# A minibinder against an AraC-like DNA-binding protein

The target, an AraC-like DNA-binding protein from Methylobacterium (possibly just one domain of it): MLLAACLNGKPLPGGAKAPEALDEDGELAKAIRRYIKEQLADPDLGPDTICRQFALSRGRLYRLMRGSGTIATTIRRLRLVHAYGEIVAGRYTGSSAEVVAARSGFRQERSFRRAFVQEFSLSPAALQAKAETGLRTPLPASGLVIADWFNDL

The starting design, a 75-residue minibinder: PSKEEKIEKLKKKIEELRIILKIIMTFLMILYAERQANPNFPPELTVIIFQLQDEAEPMYFEYKRLKKKLKEMEQ

Co-folded model of the target and the binder:
């Protein structure tokens, strides 16, 4: 609850305020990230659709979303993490691989499966089977530099 | 607002982000250690690790952006 409230910008228990963006660019970046997460299942989601939604130039979008990786890479990773969570939650039980891919915003099941294996080192079907055993499931191969970021604080 | 007021507001925001990032990253490091030690670590907690990481990353880069802005304003 406390961490989720801080991450989502909601008031903390006891009236403490969650972090607000300092300036217009910070608020816009937060709105864009929320939009991306809401639209992950749309296979057309990308820089062009985001620019149209927010009336932004490509240059301004790139500057606002500067972080680790490209906008396309960020969308791909968020889709894969979302799919992972849905599989663990059992919401794809009985679904074909094509249905899982489409619900995750991938046009092609092969592209979804390949990207998923690259990120998590097992297939979506293997993750589903492993989650059903109650044994721990893998971490992503990408983007885990938390100790380095912590030391930079 | 004056330059001095902008600098003070910026310093307050940077410190706010730093505190929250330390809490999130400490919690993540604890979860990583627990997962590594426990073959029965619930997959649902691994999903929470992913969610926290995905939320912390943009906060970290905003923190870095604001620190750079502060350094430039104080020169």
């Amino acid at each position: 609850m406390l961490l989720a409230a801080c991450l989502n910008g909601k008031p903390l228990p006891g009236g403490a305020k969650a972090p607000e963006a300092l300036d217009e660019d910070g608020e816009l970046a937060k709105a864009i990230r929320r939009y991306i997460k809401e639209q992950l299942a749309d296979p057309d989601l990308g820089p062009d659709t985001i620019c149209r939604q927010f009336a932004l130039s490509r240059g301004r979008l790139y500057r606002l979303m500067r972080g680790s990786g490209t906008i396309a890479t960020t969308i791909r990773r968020l889709r894969l993490v979302h799919a992972y969570g849905e599989i663990v939650a059992g919401r794809y039980t009985g679904s074909s691989a094509e249905v899982v891919a489409a619900r995750s915003g991938f046009r092609q099941e092969r592209s979804f499966r390949r990207a998923f294996v690259q990120e998590f080192s097992l297939s979506p079907a293997a993750l589903q089977a492993k989650a059903e055993t109650g044994l721990r499931t893998p971490l992503p191969a990408s983007g885990l530099v938390i100790a380095d970021w912590f030391n930079d604080l | 607002p004056s330059k001095e007021e902008k600098i003070e507001k910026l310093k307050k925001k940077i410190e706010e982000l730093r505190i929250i990032l330390k809490i999130i990253m400490t919690f993540l490091m604890i979860l990583y250690a627990e997962r590594q030690a426990n073959p029965n670590f619930p997959p649902e907690l691994t999903v929470i690790i992913f969610q926290l990481q995905d939320e912390a990353e943009p906060m970290y880069f905003e923190y870095k952006r604001l620190k750079k802005k502060l350094k430039e304003m104080e020169q």

The binder meets the target with two helices and the loop between them. Helix 1 lies against a hydrophobic patch formed by the target's Ile146, Trp149, Phe150 and Leu153, while the connecting loop runs beside the target's Arg136. Helix 2 covers the target's Val81, Tyr84, Val88, Phe120 and Leu139, then continues toward charged residues such as Arg77, Lys37 and Asp23.

All structures and binding effects described here come from computation, and none from experiment. Each mutant is compared with the reference, the best design up to that point. Edits always refer to binder positions.

## The connecting loop and the polar stretch of helix 2

The first mutant combines P39L and F61M, and it is predicted to bind more loosely than the starting reference. Leu39 keeps proline's backbone hydrogen bond with the target's Arg136. Phe61 lies against the target's Gly67, Ser68 and Trp149, whereas methionine retains only Gly67. The binder's Val47 and Ile49 also lose hydrophobic contacts, so the cost may be spread across the interface.

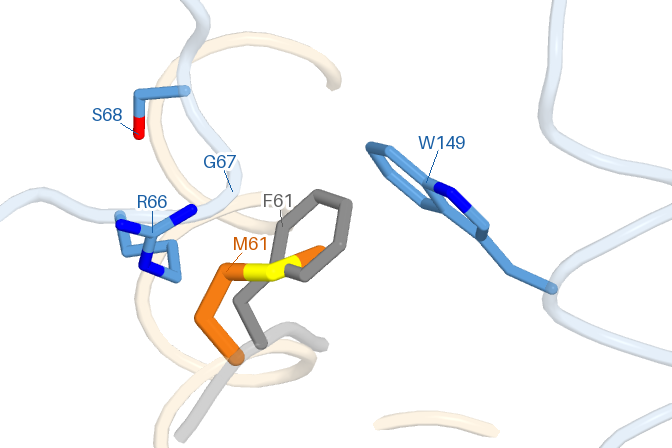
F61M beside the target's Arg66, Gly67, Ser68 and Trp149, with the old side chain gray, the new one orange and target residues blue. Each close-up shows one of several predicted models, with close polar atoms joined by dashes; the text follows the consensus of the predictions, so the two can differ.

Next come K22H, D54G and P58V, which together hurt predicted binding. His22 and Val58 keep their predecessors' partners, but Gly54 gives up a salt bridge with the target's Arg77 and contact with its Leu78. Backbone hydrogen bonds to the target's Arg136 disappear too. Glycine tends to destabilize helices, making it a plausible but unproven culprit.

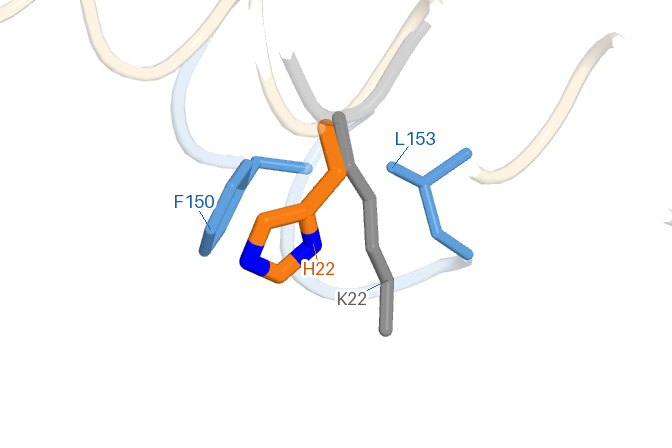
K22H near the target's Phe150 and Leu153.

The mutant carrying N40Q and F61M is modelled as a far worse binder than the reference. Originally, Asn40 only grazes the target's loop around Leu135, and Phe61 rests by its Gly67. The mutant cannot be placed reliably on the target, so there are no new contacts to explain the drop.

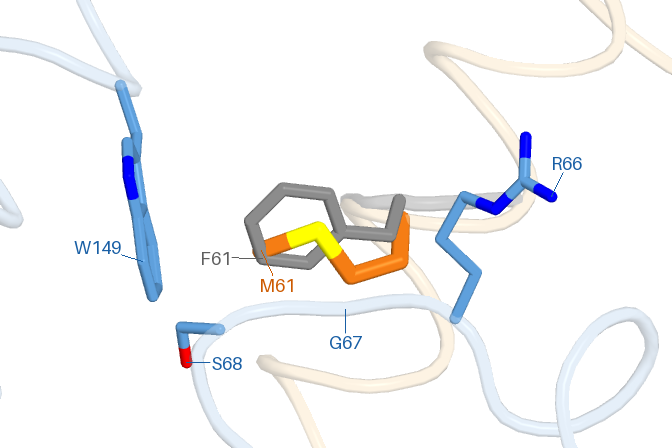
F61M, with the mutant laid onto the earlier design's pose, near the target's Gly67, Ser68 and Trp149.

The combination of I20K, L28A and D54Q is about neutral for predicted affinity. Position 20 has little contact to lose, and Ala28 still reaches the target's Ile146. Gln54 trades the salt bridge with the target's Arg77 for contact with its Val81, keeping Leu78. That salt bridge therefore looks replaceable. The starting design remains the reference.

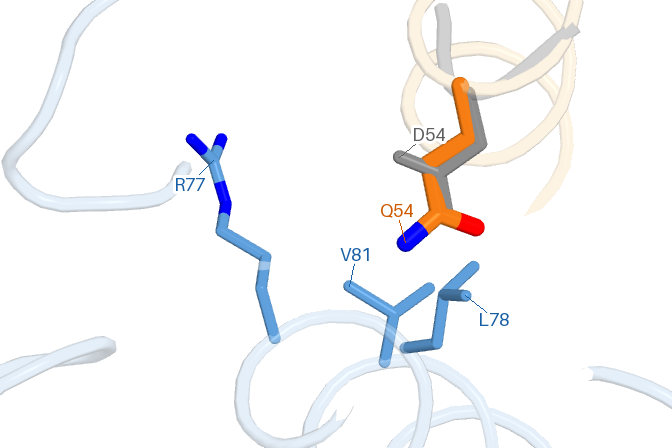
D54Q beside the target's Arg77, Leu78 and Val81.

## Helix 1 and its junction with the loop

With R35Y and P39E installed, the binder is predicted to be superior, and it becomes the reference. Arg35 places a positive charge beside the target's Arg136. Tyrosine removes that likely repulsion, preserves the existing packing and hydrogen bonds, and adds a hydrogen bond to the backbone of the target's Leu139. Glu39 keeps the backbone bond to Arg136. The contacts point toward tyrosine, although the two edits are not tested separately.

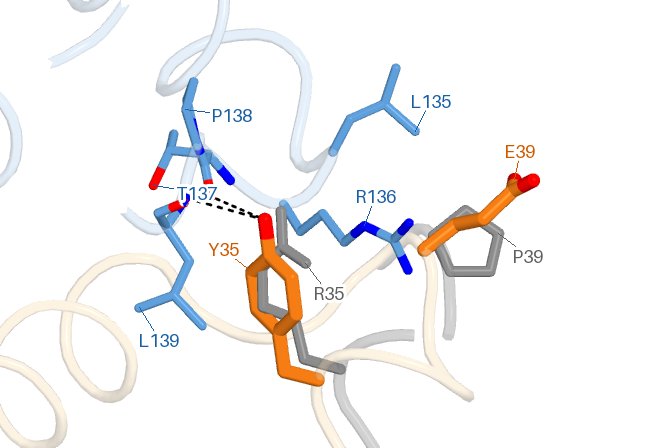
R35Y and P39E along the target's loop from Leu135 to Leu139.

After M25L, modelled binding moves upward, and this edit is also carried forward. Both side chains sit against the target's Ile146, Trp149 and Phe150, and the only contact change is that the binder's Phe61 leaves Trp149. The contacts thus do not explain the gain. Leucine may fit this patch better while having less flexibility to lose on binding.

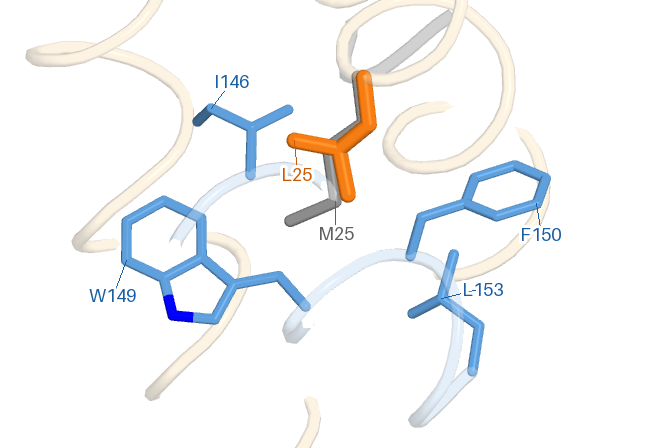
M25L against the target's Ile146, Trp149, Phe150 and Leu153.

K9T is evaluated next, and the mutant is expected to bind about as tightly as the reference. Neither lysine nor threonine makes a lasting target contact in this comparison, consistent with a peripheral position. Lys9 stays.

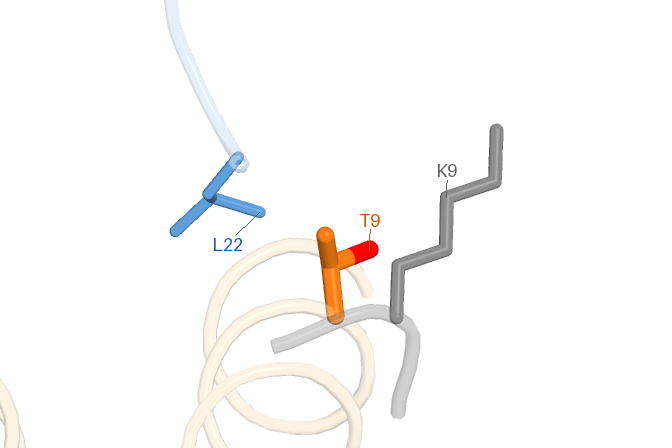
K9T near the target's Leu22.

## The hydrophobic patches and their charged rim

Taken together, E39T, F50W and L66V hurt computed binding. Thr39 preserves the backbone bond to the target's Arg136, and position 66 stays marginal. Trp50 meets the same target residues as phenylalanine: Val81, Tyr84, Phe120, Leu139 and Pro140. The larger ring may crowd this pocket, but unchanged contacts leave the cause open.

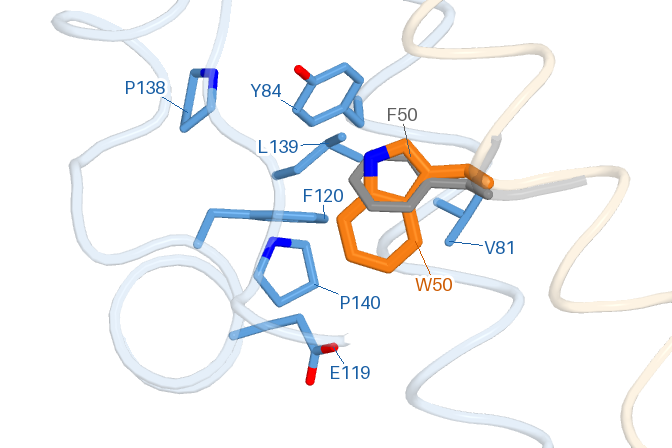
F50W among the target's Val81, Tyr84, Phe120, Leu139 and Pro140.

The E55M mutant is predicted to be about as good a binder as the reference and is not kept. Glutamate's salt bridge with the target's Lys37 disappears, and methionine finds no stable partner. Salt bridges at an interface edge often contribute little because water competes for both charges, which may apply here.

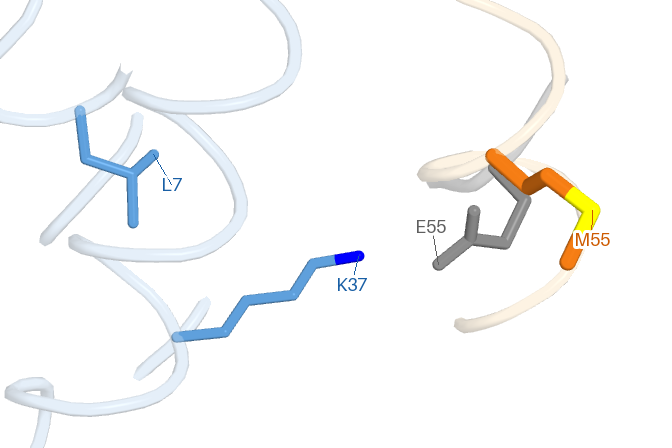
E55M near the target's Leu7 and Lys37.

The L25I substitution reduces predicted affinity. Isoleucine still touches the target's Ile146, Trp149 and Phe150, but the binder's nearby Met29 loses the target's Ala147. Since leucine and isoleucine are isomers, shape is the likely issue: branching next to the backbone suits a helix less well and may disturb neighboring packing.

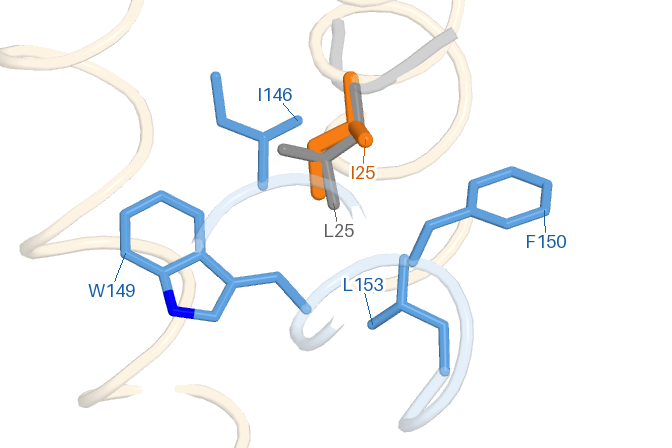
L25I against the target's Ile146, Trp149, Phe150 and Leu153.

With D54Q and F61E in place, the model gives a roughly equivalent binder, so the reference stands. In this reference, Asp54 contacts only the target's Leu78. Glutamine adds Val81 and a hydrogen bond to the Arg77 backbone, while Glu61 keeps phenylalanine's contact with the target's Gly67. Losses elsewhere, including the salt bridge from the binder's Lys64 to the target's Asp152, may offset the gains.

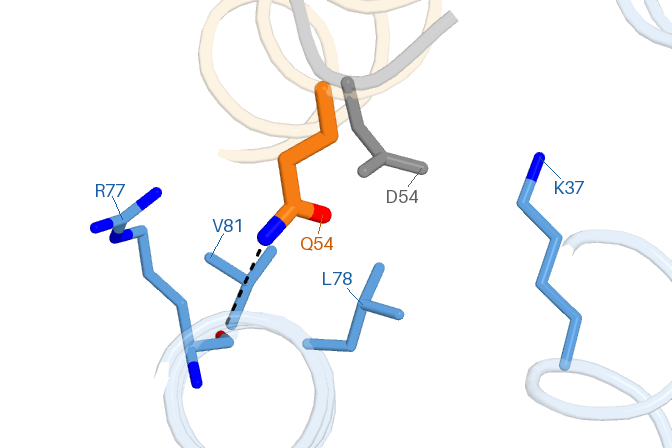
D54Q among the target's Lys37, Arg77, Leu78 and Val81.

After L25I, I49M and L52F, predicted binding moves sharply downward. Ile25 now misses the target's Ile146, Met49 loses isoleucine's contact with the target's Leu139, and Phe52 gains nothing over a barely engaged leucine. The binder's Met29, Tyr32 and Phe50 shed contacts as well. The drop exceeds that of L25I alone, suggesting that the added edits further disturb hydrophobic packing.

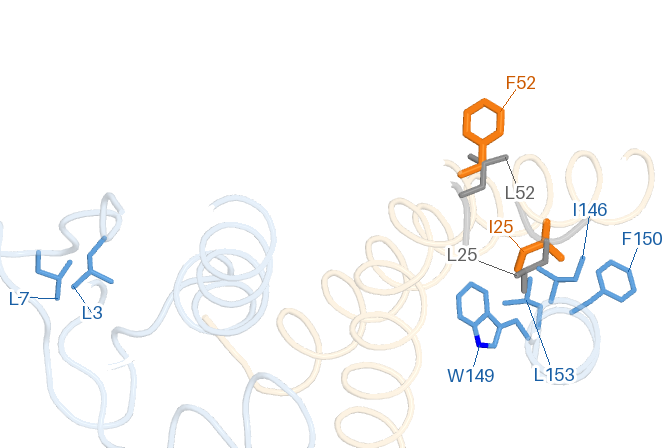
L25I and L52F with the target's Leu3, Leu7, Ile146, Trp149 and Phe150.

## Along the binding face of helix 2

The next mutant joins K11E, F50L and Q53K, and it is predicted to bind more tightly, becoming the reference. Position 11 stays clear of the target. Leu50 keeps phenylalanine's partners except the target's Pro140, and the binder's Val47 regains the target's Val88. Lys53 replaces glutamine's hydrogen bond to the target's Ser142 with packing, while still touching Ile146. A smaller residue at 50 may let the helix settle better, but the credit belongs to the whole set.

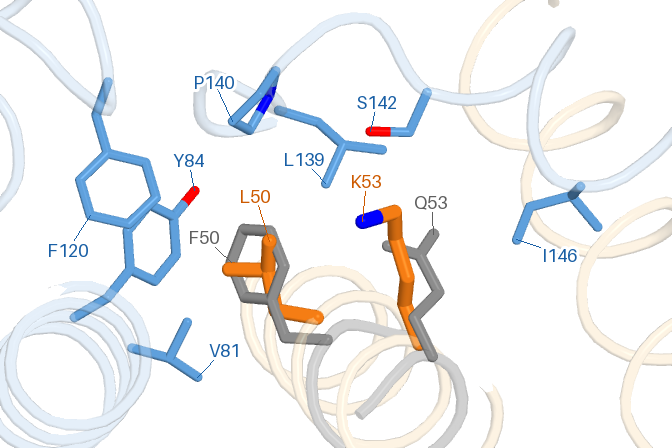
F50L and Q53K with the target's Val81, Tyr84, Phe120, Leu139, Ser142 and Ile146.

Introducing R18F, V47T and Y60T hurts modelled binding. Phe18 meets the target's Leu153, as arginine does. Thr47 resembles valine in shape but is polar, and it loses the target's Tyr84 and Val88, keeping only Gly85. The shorter Thr60 retains the target's Trp149 but loses tyrosine's hydrogen bond and packing with Asp152. Either threonine could account for the decline.

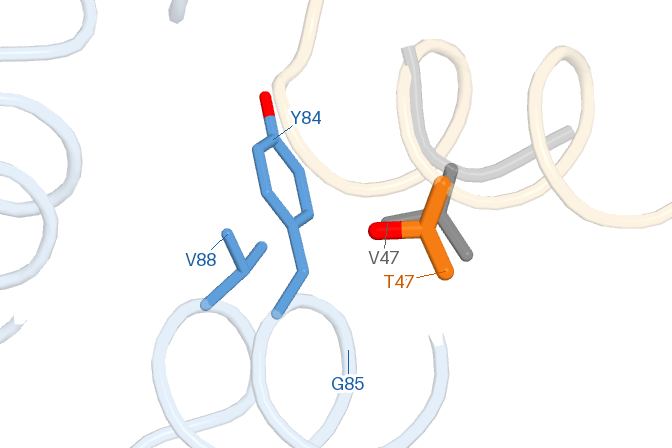
V47T beside the target's Tyr84, Gly85 and Val88.

The mutant with L25M, E55Q and K69Q is computed to be a worse binder than the reference. Met25 keeps leucine's partners, Gln55 loses the salt bridge with the target's Lys37, and Gln69 loses a faint contact with its Asp23. Given the earlier single edits at 25 and 55, the return to methionine is the likeliest cause.

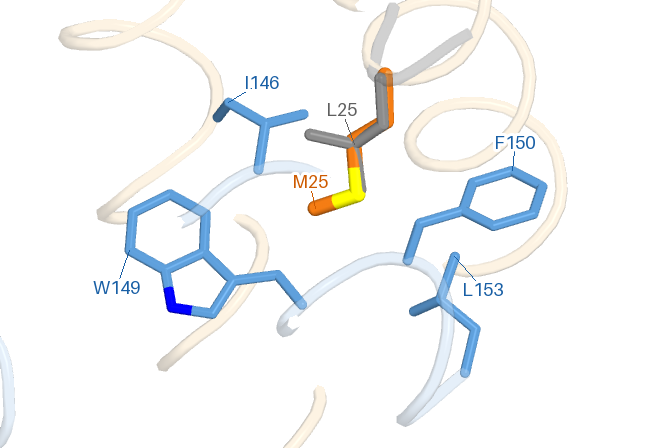
L25M against the target's Ile146, Trp149, Phe150 and Leu153.

The pair E44R and E55Y leaves predicted affinity essentially unchanged and is not kept. Position 44 merely brushes the target's Val88 with either charge. Tyr55 forms no lasting contact in place of the salt bridge with the target's Lys37, again suggesting that this bridge matters little.

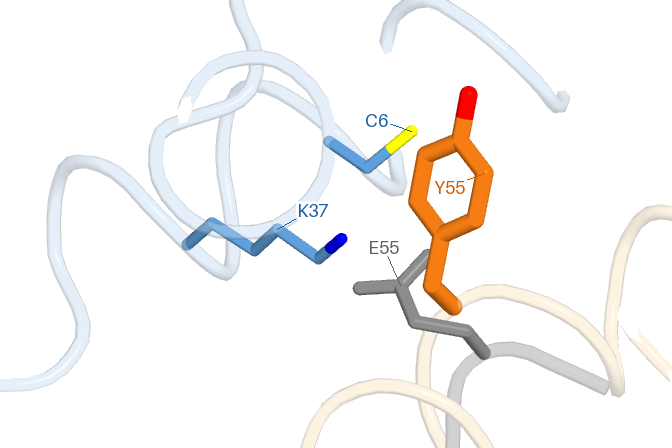
E55Y near the target's Cys6 and Lys37.

With L50R and R65T installed, the binder is predicted to be far inferior, and the model finds no trustworthy bound arrangement. In the reference, Leu50 occupies a hydrophobic pocket and Arg65 pairs with the target's Asp23. Burying arginine's charge would probably be costly, though the loss of Arg65 may also contribute.

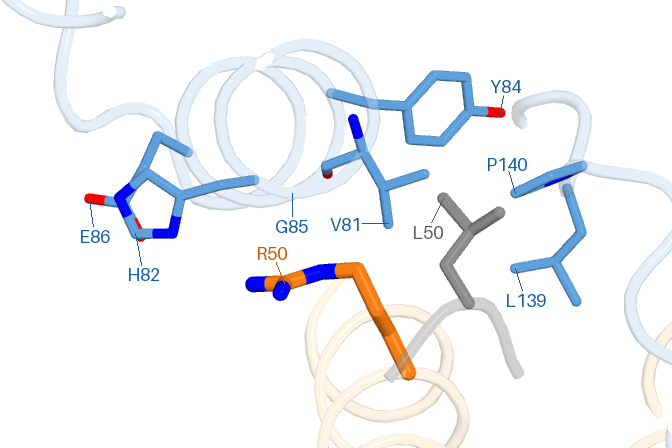
L50R near the target's Val81, Tyr84, Leu139 and Pro140.

## The interface as a whole

The best design carries K11E, M25L, R35Y, P39E, F50L and Q53K. It is predicted to bind far better than the start, with a confidently modelled interface.

Its sequence: PSKEEKIEKLEKKIEELRIILKIILTFLMILYAEYQANENFPPELTVIILQLKDEAEPMYFEYKRLKKKLKEMEQ

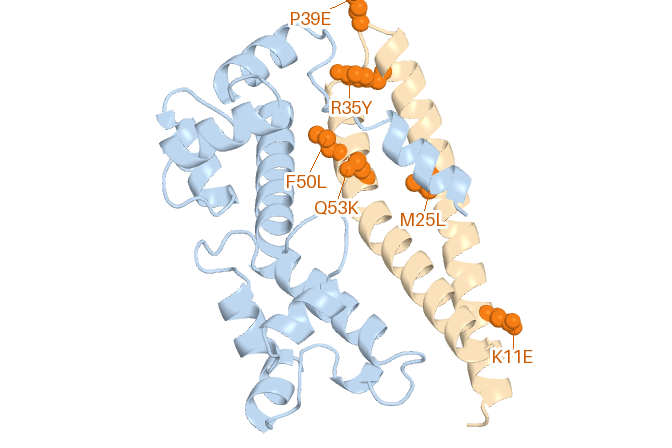
The final complex, with the target pale blue, the binder pale orange and side chains that differ from the start as orange spheres.

The predictions favor well-fitted hydrophobic side chains on two target patches. Against Ile146, Trp149 and Phe150, binder position 25 prefers leucine to methionine or isoleucine, the clearest lesson because single edits support it. On the patch around Tyr84 and Leu139, the favored design uses the binder's Val47, Ile49 and Leu50, although that evidence comes from combined edits.

Beside the target's Arg136, the predictions favor an uncharged, hydrogen-bonding tyrosine at binder position 35, together with Glu39. The best design also places its Lys53 against the target's Ile146 and keeps its Tyr60 bonded to the target's Asp152. Binder positions 9, 44 and 55 appear tolerant, and 54 accepts glutamine.

Isoleucine at 25 is best avoided. More tentatively, so are tryptophan or arginine at 50, threonine at 47 or 60, glycine at 54 and methionine at 49 or 61, each of which appears only alongside other edits, in mutants predicted to bind worse.